Biochemist: The starting design is a nanobody against RNA polymerase subunit sigma-70 from Enterococcaceae, possibly a single domain of it.

Target sequence: MGKRLVQQAMNGDSEALEIVLKENYQQLYKTAYLYVKNEADALDIVQEAIIKILKKLDTLTYPEYFTTWAVRIVIYSSLDFIKKNGKQFSVLEEQVIEPEKQLSREECLDIYDAIARLPKHLQEITILHYFCGKKLKEISEVMHEPLGTTKYKLYEARLKLRNYLEEDDQ

Starting nanobody: QWQLVESGGGLVQAGGSLRLSCTASGFALSDYIPGWYRQTAGNEREWVAFIILKRFLVYADSVKGRFTISRDNAKNTVYLQMNSLKPEDTAVYYCAARSLETSRLSWGQGTPVTVSS

Numbering runs sequentially along each chain, without an antibody scheme. How does the design sit?

Structural biologist: Every structure and outcome here is computed, and none is confirmed by experiment. The nanobody lies against a mostly helical surface. Its CDR2 residues Phe50, Ile52, Leu53 and Phe56 cover hydrophobic side chains including the target's Leu43, Ile50, Leu54 and Leu21, while Arg98 in CDR3 pairs with the target's Asp44 and Glu48. Each round mutates the parent sequence, meaning the best design so far.

Biochemist: Is Lys54 to His, in the binder's CDR2, tolerated without loss of affinity?

Structural biologist: Yes, predicted affinity is about unchanged, and the parent stays. Both residues make a backbone hydrogen bond with target Glu18, which suggests that the lysine's charge adds little.

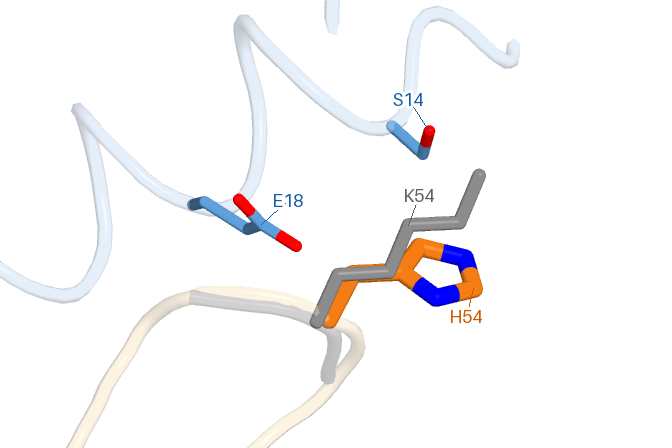
Binder Lys54 to His near target Ser14 and Glu18, with the old side chain gray, the new one orange and target residues blue. Dashes in these pictures mark polar contacts in a single prediction; the text counts only contacts that most of the models share.

Biochemist: Does Arg98 to Tyr, in CDR3, improve binding?

Structural biologist: No, it is a large predicted regression. Arginine forms salt bridges with target Asp44 and Glu48, hydrogen-bonds to Gln47, and rests against Gln47 and Ile51. With tyrosine, the nanobody cannot be placed reliably, probably because a neutral ring cannot balance those acids.

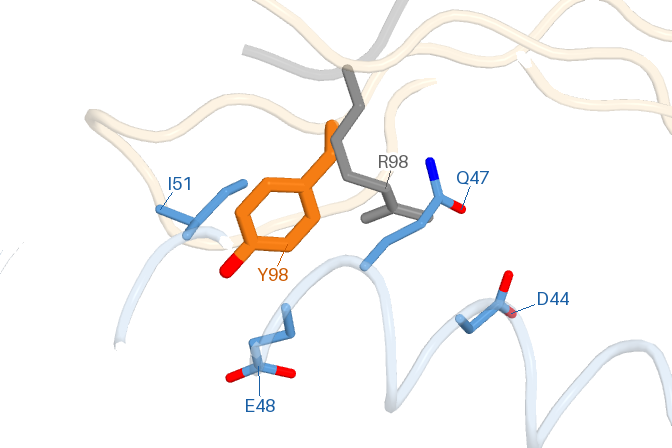
Binder Arg98 to Tyr, with target Asp44, Gln47, Glu48 and Ile51.

Biochemist: How does Phe56 to Leu, in CDR2, compare with the parent sequence?

Structural biologist: It probably matches the parent, which is kept. Leucine still touches target Leu21 and Lys22 but loses the ring's contact with Tyr25, and binder Arg55 loses its backbone hydrogen bond to target Glu18. A smaller hydrophobic side chain seems sufficient.

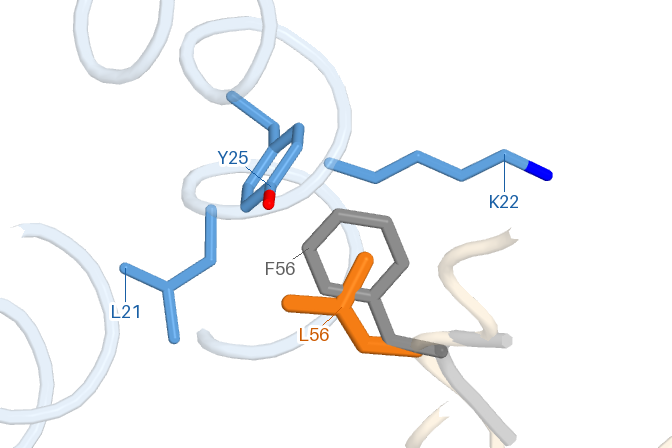
Binder Phe56 to Leu, with target Leu21, Lys22 and Tyr25.

Biochemist: True or false: Arg55 to Gly, in CDR2, changes binding very little.

Structural biologist: True, as modelled, so Arg55 stays. The salt bridge to target Glu15 goes, but backbone hydrogen bonds to Glu18 and Lys22 persist. Binder Trp47 and Leu53 gain contacts with target Ala40 and Leu21, respectively. Either the bridge matters little or these gains offset it.

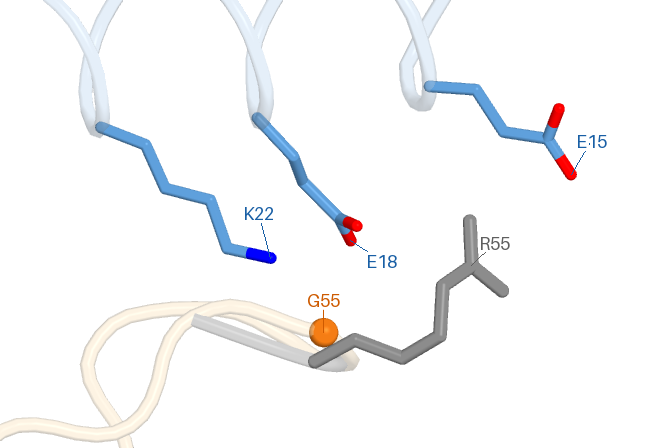
Binder Arg55 to Gly, with target Glu15, Glu18 and Lys22.

Biochemist: In what direction, if any, does binder Arg98 to Gln move binding?

Structural biologist: Sharply downward in the prediction. Arginine's network around target Asp44, Gln47 and Glu48 gives way to an uncertain placement. Glutamine, like tyrosine, can form hydrogen bonds, so the missing ingredient is probably the positive charge, perhaps together with arginine's reach.

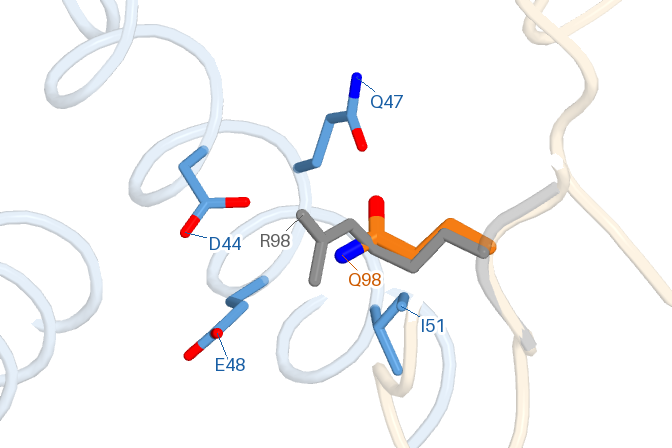
Binder Arg98 to Gln, overlaid on the parent's pose, with target Asp44, Gln47, Glu48 and Ile51.

Biochemist: Can CDR2 take Phe50 to Arg without losing affinity?

Structural biologist: No, predicted affinity falls steeply. The phenyl ring lies against target Leu43 and Gln47, whereas the arginine variant has no dependable binding mode. Burying a charge beside that leucine is probably costly, even with target Asp44 nearby.

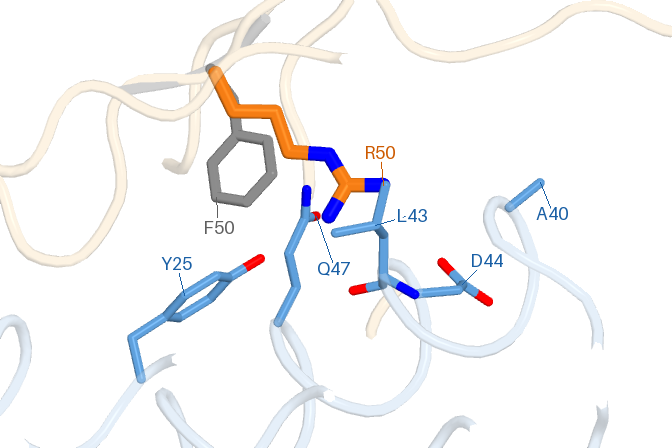
Binder Phe50 to Arg, overlaid on the parent's pose, with target Tyr25, Ala40, Leu43, Asp44 and Gln47.

Biochemist: Is Glu101 to Asp, in CDR3, an improvement?

Structural biologist: No, computed binding is neither better nor worse, and the parent stands. Either acid makes a backbone hydrogen bond with target Lys55, so the shortening appears unimportant.

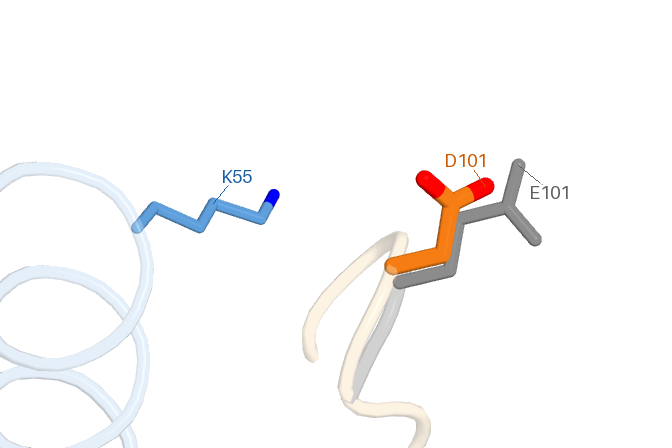
Binder Glu101 to Asp, with target Lys55.

Biochemist: Evaluate Pro34 to Thr, in CDR1, against the parent sequence.

Structural biologist: It probably outperforms the parent, and Thr34 is carried forward. Neither residue keeps a steady hold on the target, but neighbouring binder Ile33 gains contact with target Gln47. Removing proline's backbone constraint may let the loop settle better, though direct contacts do not explain the gain.

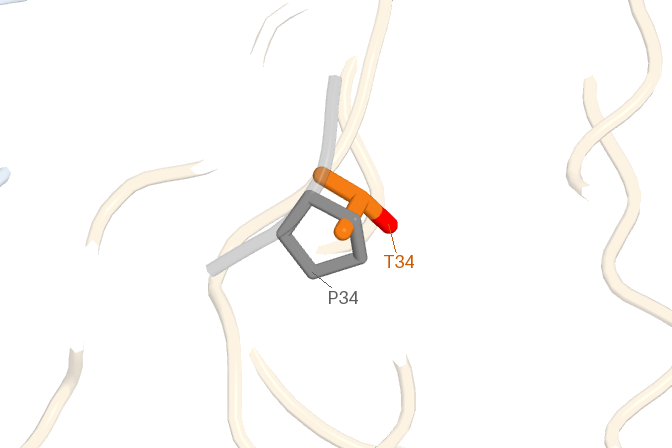
Binder Pro34 to Thr, with no target residue close enough to draw.

Biochemist: True or false: on this new parent, Leu53 to Arg in CDR2 makes little difference.

Structural biologist: False; predicted binding deteriorates greatly. Leucine nestles against target Glu18 and Leu54, and with arginine no trustworthy arrangement emerges. The spot seems to need a nonpolar side chain despite the nearby acid.

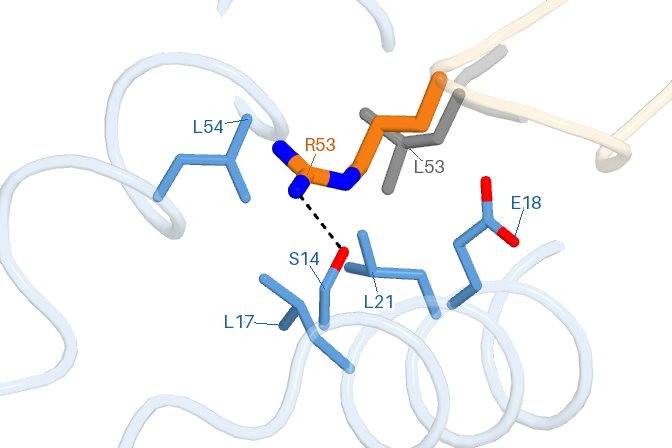
Binder Leu53 to Arg, with target Ser14, Leu17, Glu18, Leu21 and Leu54.

Biochemist: Which way, if any, does binder Leu53 to Gln move binding?

Structural biologist: Far downward, by the prediction. Leucine's packing is replaced by glancing contact with target Leu17, Glu18 and Leu54. Glutamine is neutral and closer to leucine in size, so lost hydrophobic packing is the likeliest explanation for both mutations here.

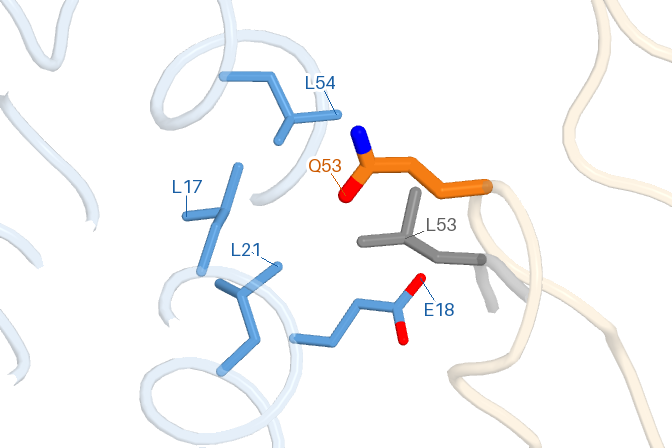
Binder Leu53 to Gln, with target Leu17, Glu18, Leu21 and Leu54.

Biochemist: Is binder Phe56 to Arg tolerated?

Structural biologist: No, a large loss of affinity is expected. Phenylalanine covers target Leu21, Lys22 and Tyr25, while arginine leaves the nanobody's position unresolved. Since leucine is tolerated, hydrophobic character probably matters more than the ring, and target Lys22 may also repel arginine.

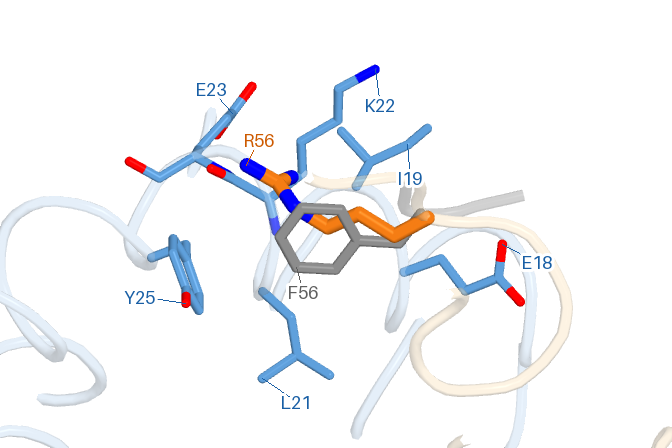
Binder Phe56 to Arg, overlaid on the parent's pose, with target residues including Leu21, Lys22 and Tyr25.

Biochemist: Does Ser103 to Gly, in CDR3, improve binding?

Structural biologist: No, modelled binding is about level, so Ser103 remains. Both residues merely graze target Glu48 and Ile51. Binder Tyr37 gains a hydrogen bond to target Asp44, without evident benefit.

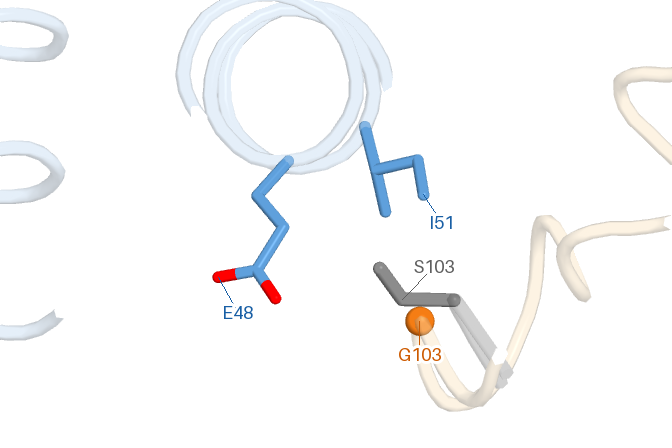
Binder Ser103 to Gly, with target Glu48 and Ile51.

Biochemist: How does Leu100 to Tyr, in CDR3, fare against the parent sequence?

Structural biologist: It probably does better, and Tyr100 joins Thr34 in the parent. Leucine touches target Ile51, whereas tyrosine reaches Leu54, about a helical turn along, where its broad ring may cover nonpolar surface better. Binder Asp61 also gains a backbone hydrogen bond to target Glu39, although their negative charges come close.

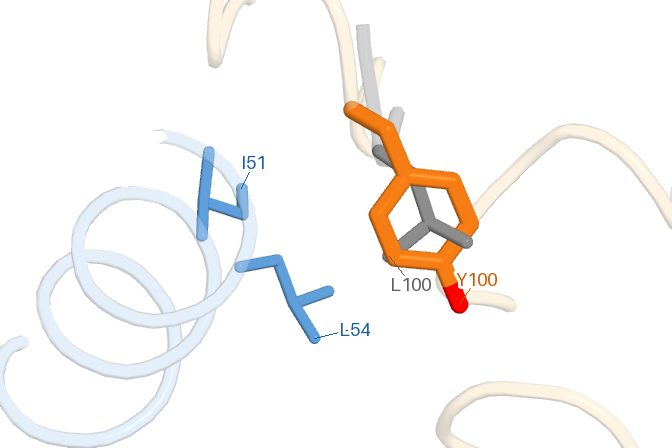
Binder Leu100 to Tyr, with target Ile51 and Leu54.

Biochemist: True or false: binder Phe50 to Ile changes binding very little.

Structural biologist: False; predicted binding weakens, so Phe50 stays. Isoleucine keeps contact with target Gln47 but loses Leu43. Binder Trp47 also parts from target Gln47, and binder Asp61 loses both its hydrogen bond and its close charge approach to target Glu39. Hydrophobicity alone seems insufficient here; the ring's reach probably counts too.

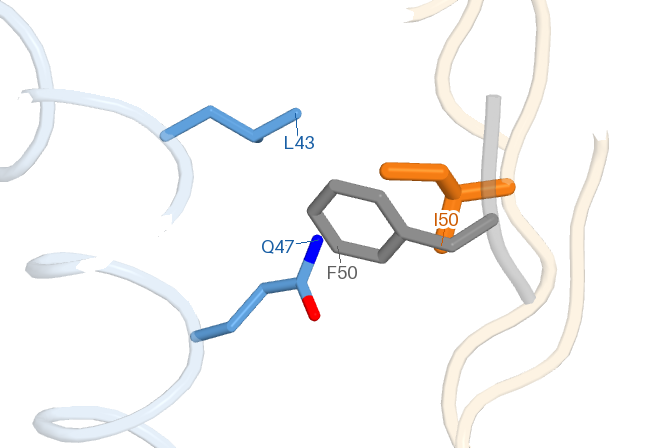
Binder Phe50 to Ile, with target Leu43 and Gln47.

Biochemist: In what direction, if any, does binder Lys54 to Pro move binding?

Structural biologist: Upward in the prediction, and Pro54 enters the parent sequence. Proline only brushes target Glu18, giving up lysine's backbone hydrogen bond. In the binder's framework, Glu44 gains a hydrogen bond to target Asn38, and Trp47 trades contact with target Gln47 for packing and a hydrogen bond with Tyr29. Binder Leu53 loses target Leu17, and binder Asp61 loses its backbone bond to target Glu39. Since histidine changes little, the gain may come from proline shaping the loop rather than from removing charge.

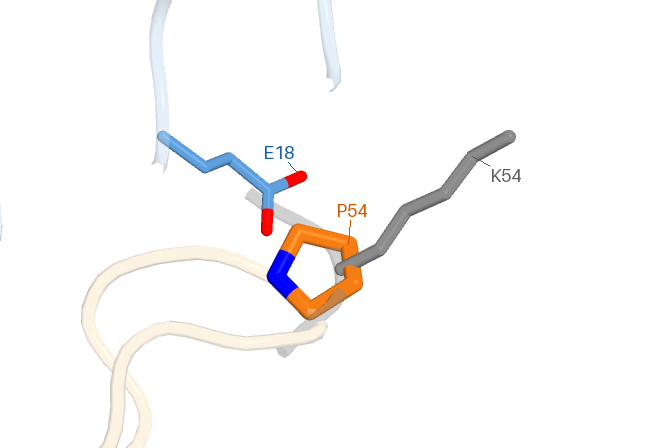
Binder Lys54 to Pro, with target Glu18.

Biochemist: Is Ser99 to Lys, in CDR3, tolerated without loss of affinity?

Structural biologist: No, computed affinity drops heavily, and Ser99 is kept. Both residues scarcely reach target Ile51, so local contacts do not explain it. Farther off, binder Trp47 loses its hold on target Tyr29 and its packing against Glu39 while gaining Ala40, and binder Asp61 nears the like-charged target Glu39. The long lysine may shift how the nanobody sits.

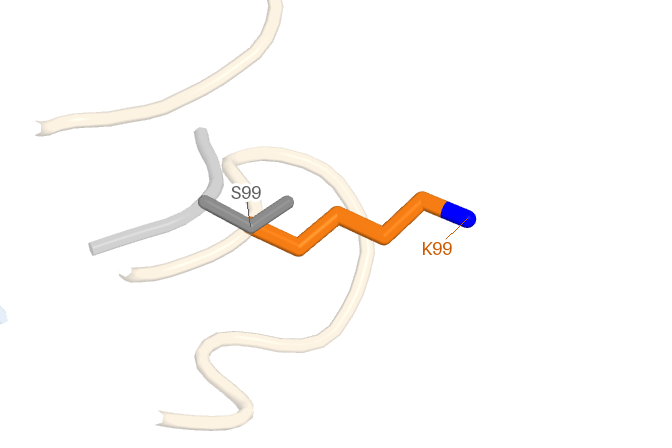
Binder Ser99 to Lys, with no target residue close enough to draw.

Biochemist: Which design ranks best overall?

Structural biologist: The one combining Pro34 to Thr, Leu100 to Tyr and Lys54 to Pro. It ranks far above the start, with a confidently predicted interface.

Final sequence: QWQLVESGGGLVQAGGSLRLSCTASGFALSDYITGWYRQTAGNEREWVAFIILPRFLVYADSVKGRFTISRDNAKNTVYLQMNSLKPEDTAVYYCAARSYETSRLSWGQGTPVTVSS

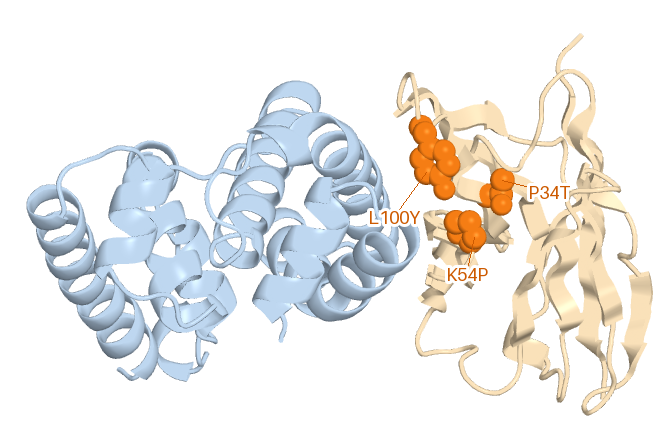
The final complex, with the target pale blue, the binder pale orange and the mutated side chains Thr34, Pro54 and Tyr100 as orange spheres.

Biochemist: What does this target want from a binder?

Structural biologist: The predictions favor a charged anchor beside hydrophobic packing. Binder position 98 calls for arginine facing target Asp44 and Glu48. In CDR2, they favor phenylalanine at 50 against target Leu43, leucine at 53 beside target Glu18, and phenylalanine or leucine at 56 over target Leu21 and Lys22.

They also favor binder Tyr100 against target Leu54, along with binder Thr34 and Pro54, which probably act through loop shape. In the best design, framework Trp47 extends the interface across target Tyr29, Glu39 and Leu43. Binder positions 55 and 103 accept glycine, and 101 accepts aspartate.

On the binder, the predictions argue against neutral replacements at 98, arginine at 50, 53 or 56, glutamine at 53, isoleucine at 50 and lysine at 99. Although this face of the target carries many acids, adding positive charge at the hydrophobic contacts is predicted to weaken binding severely.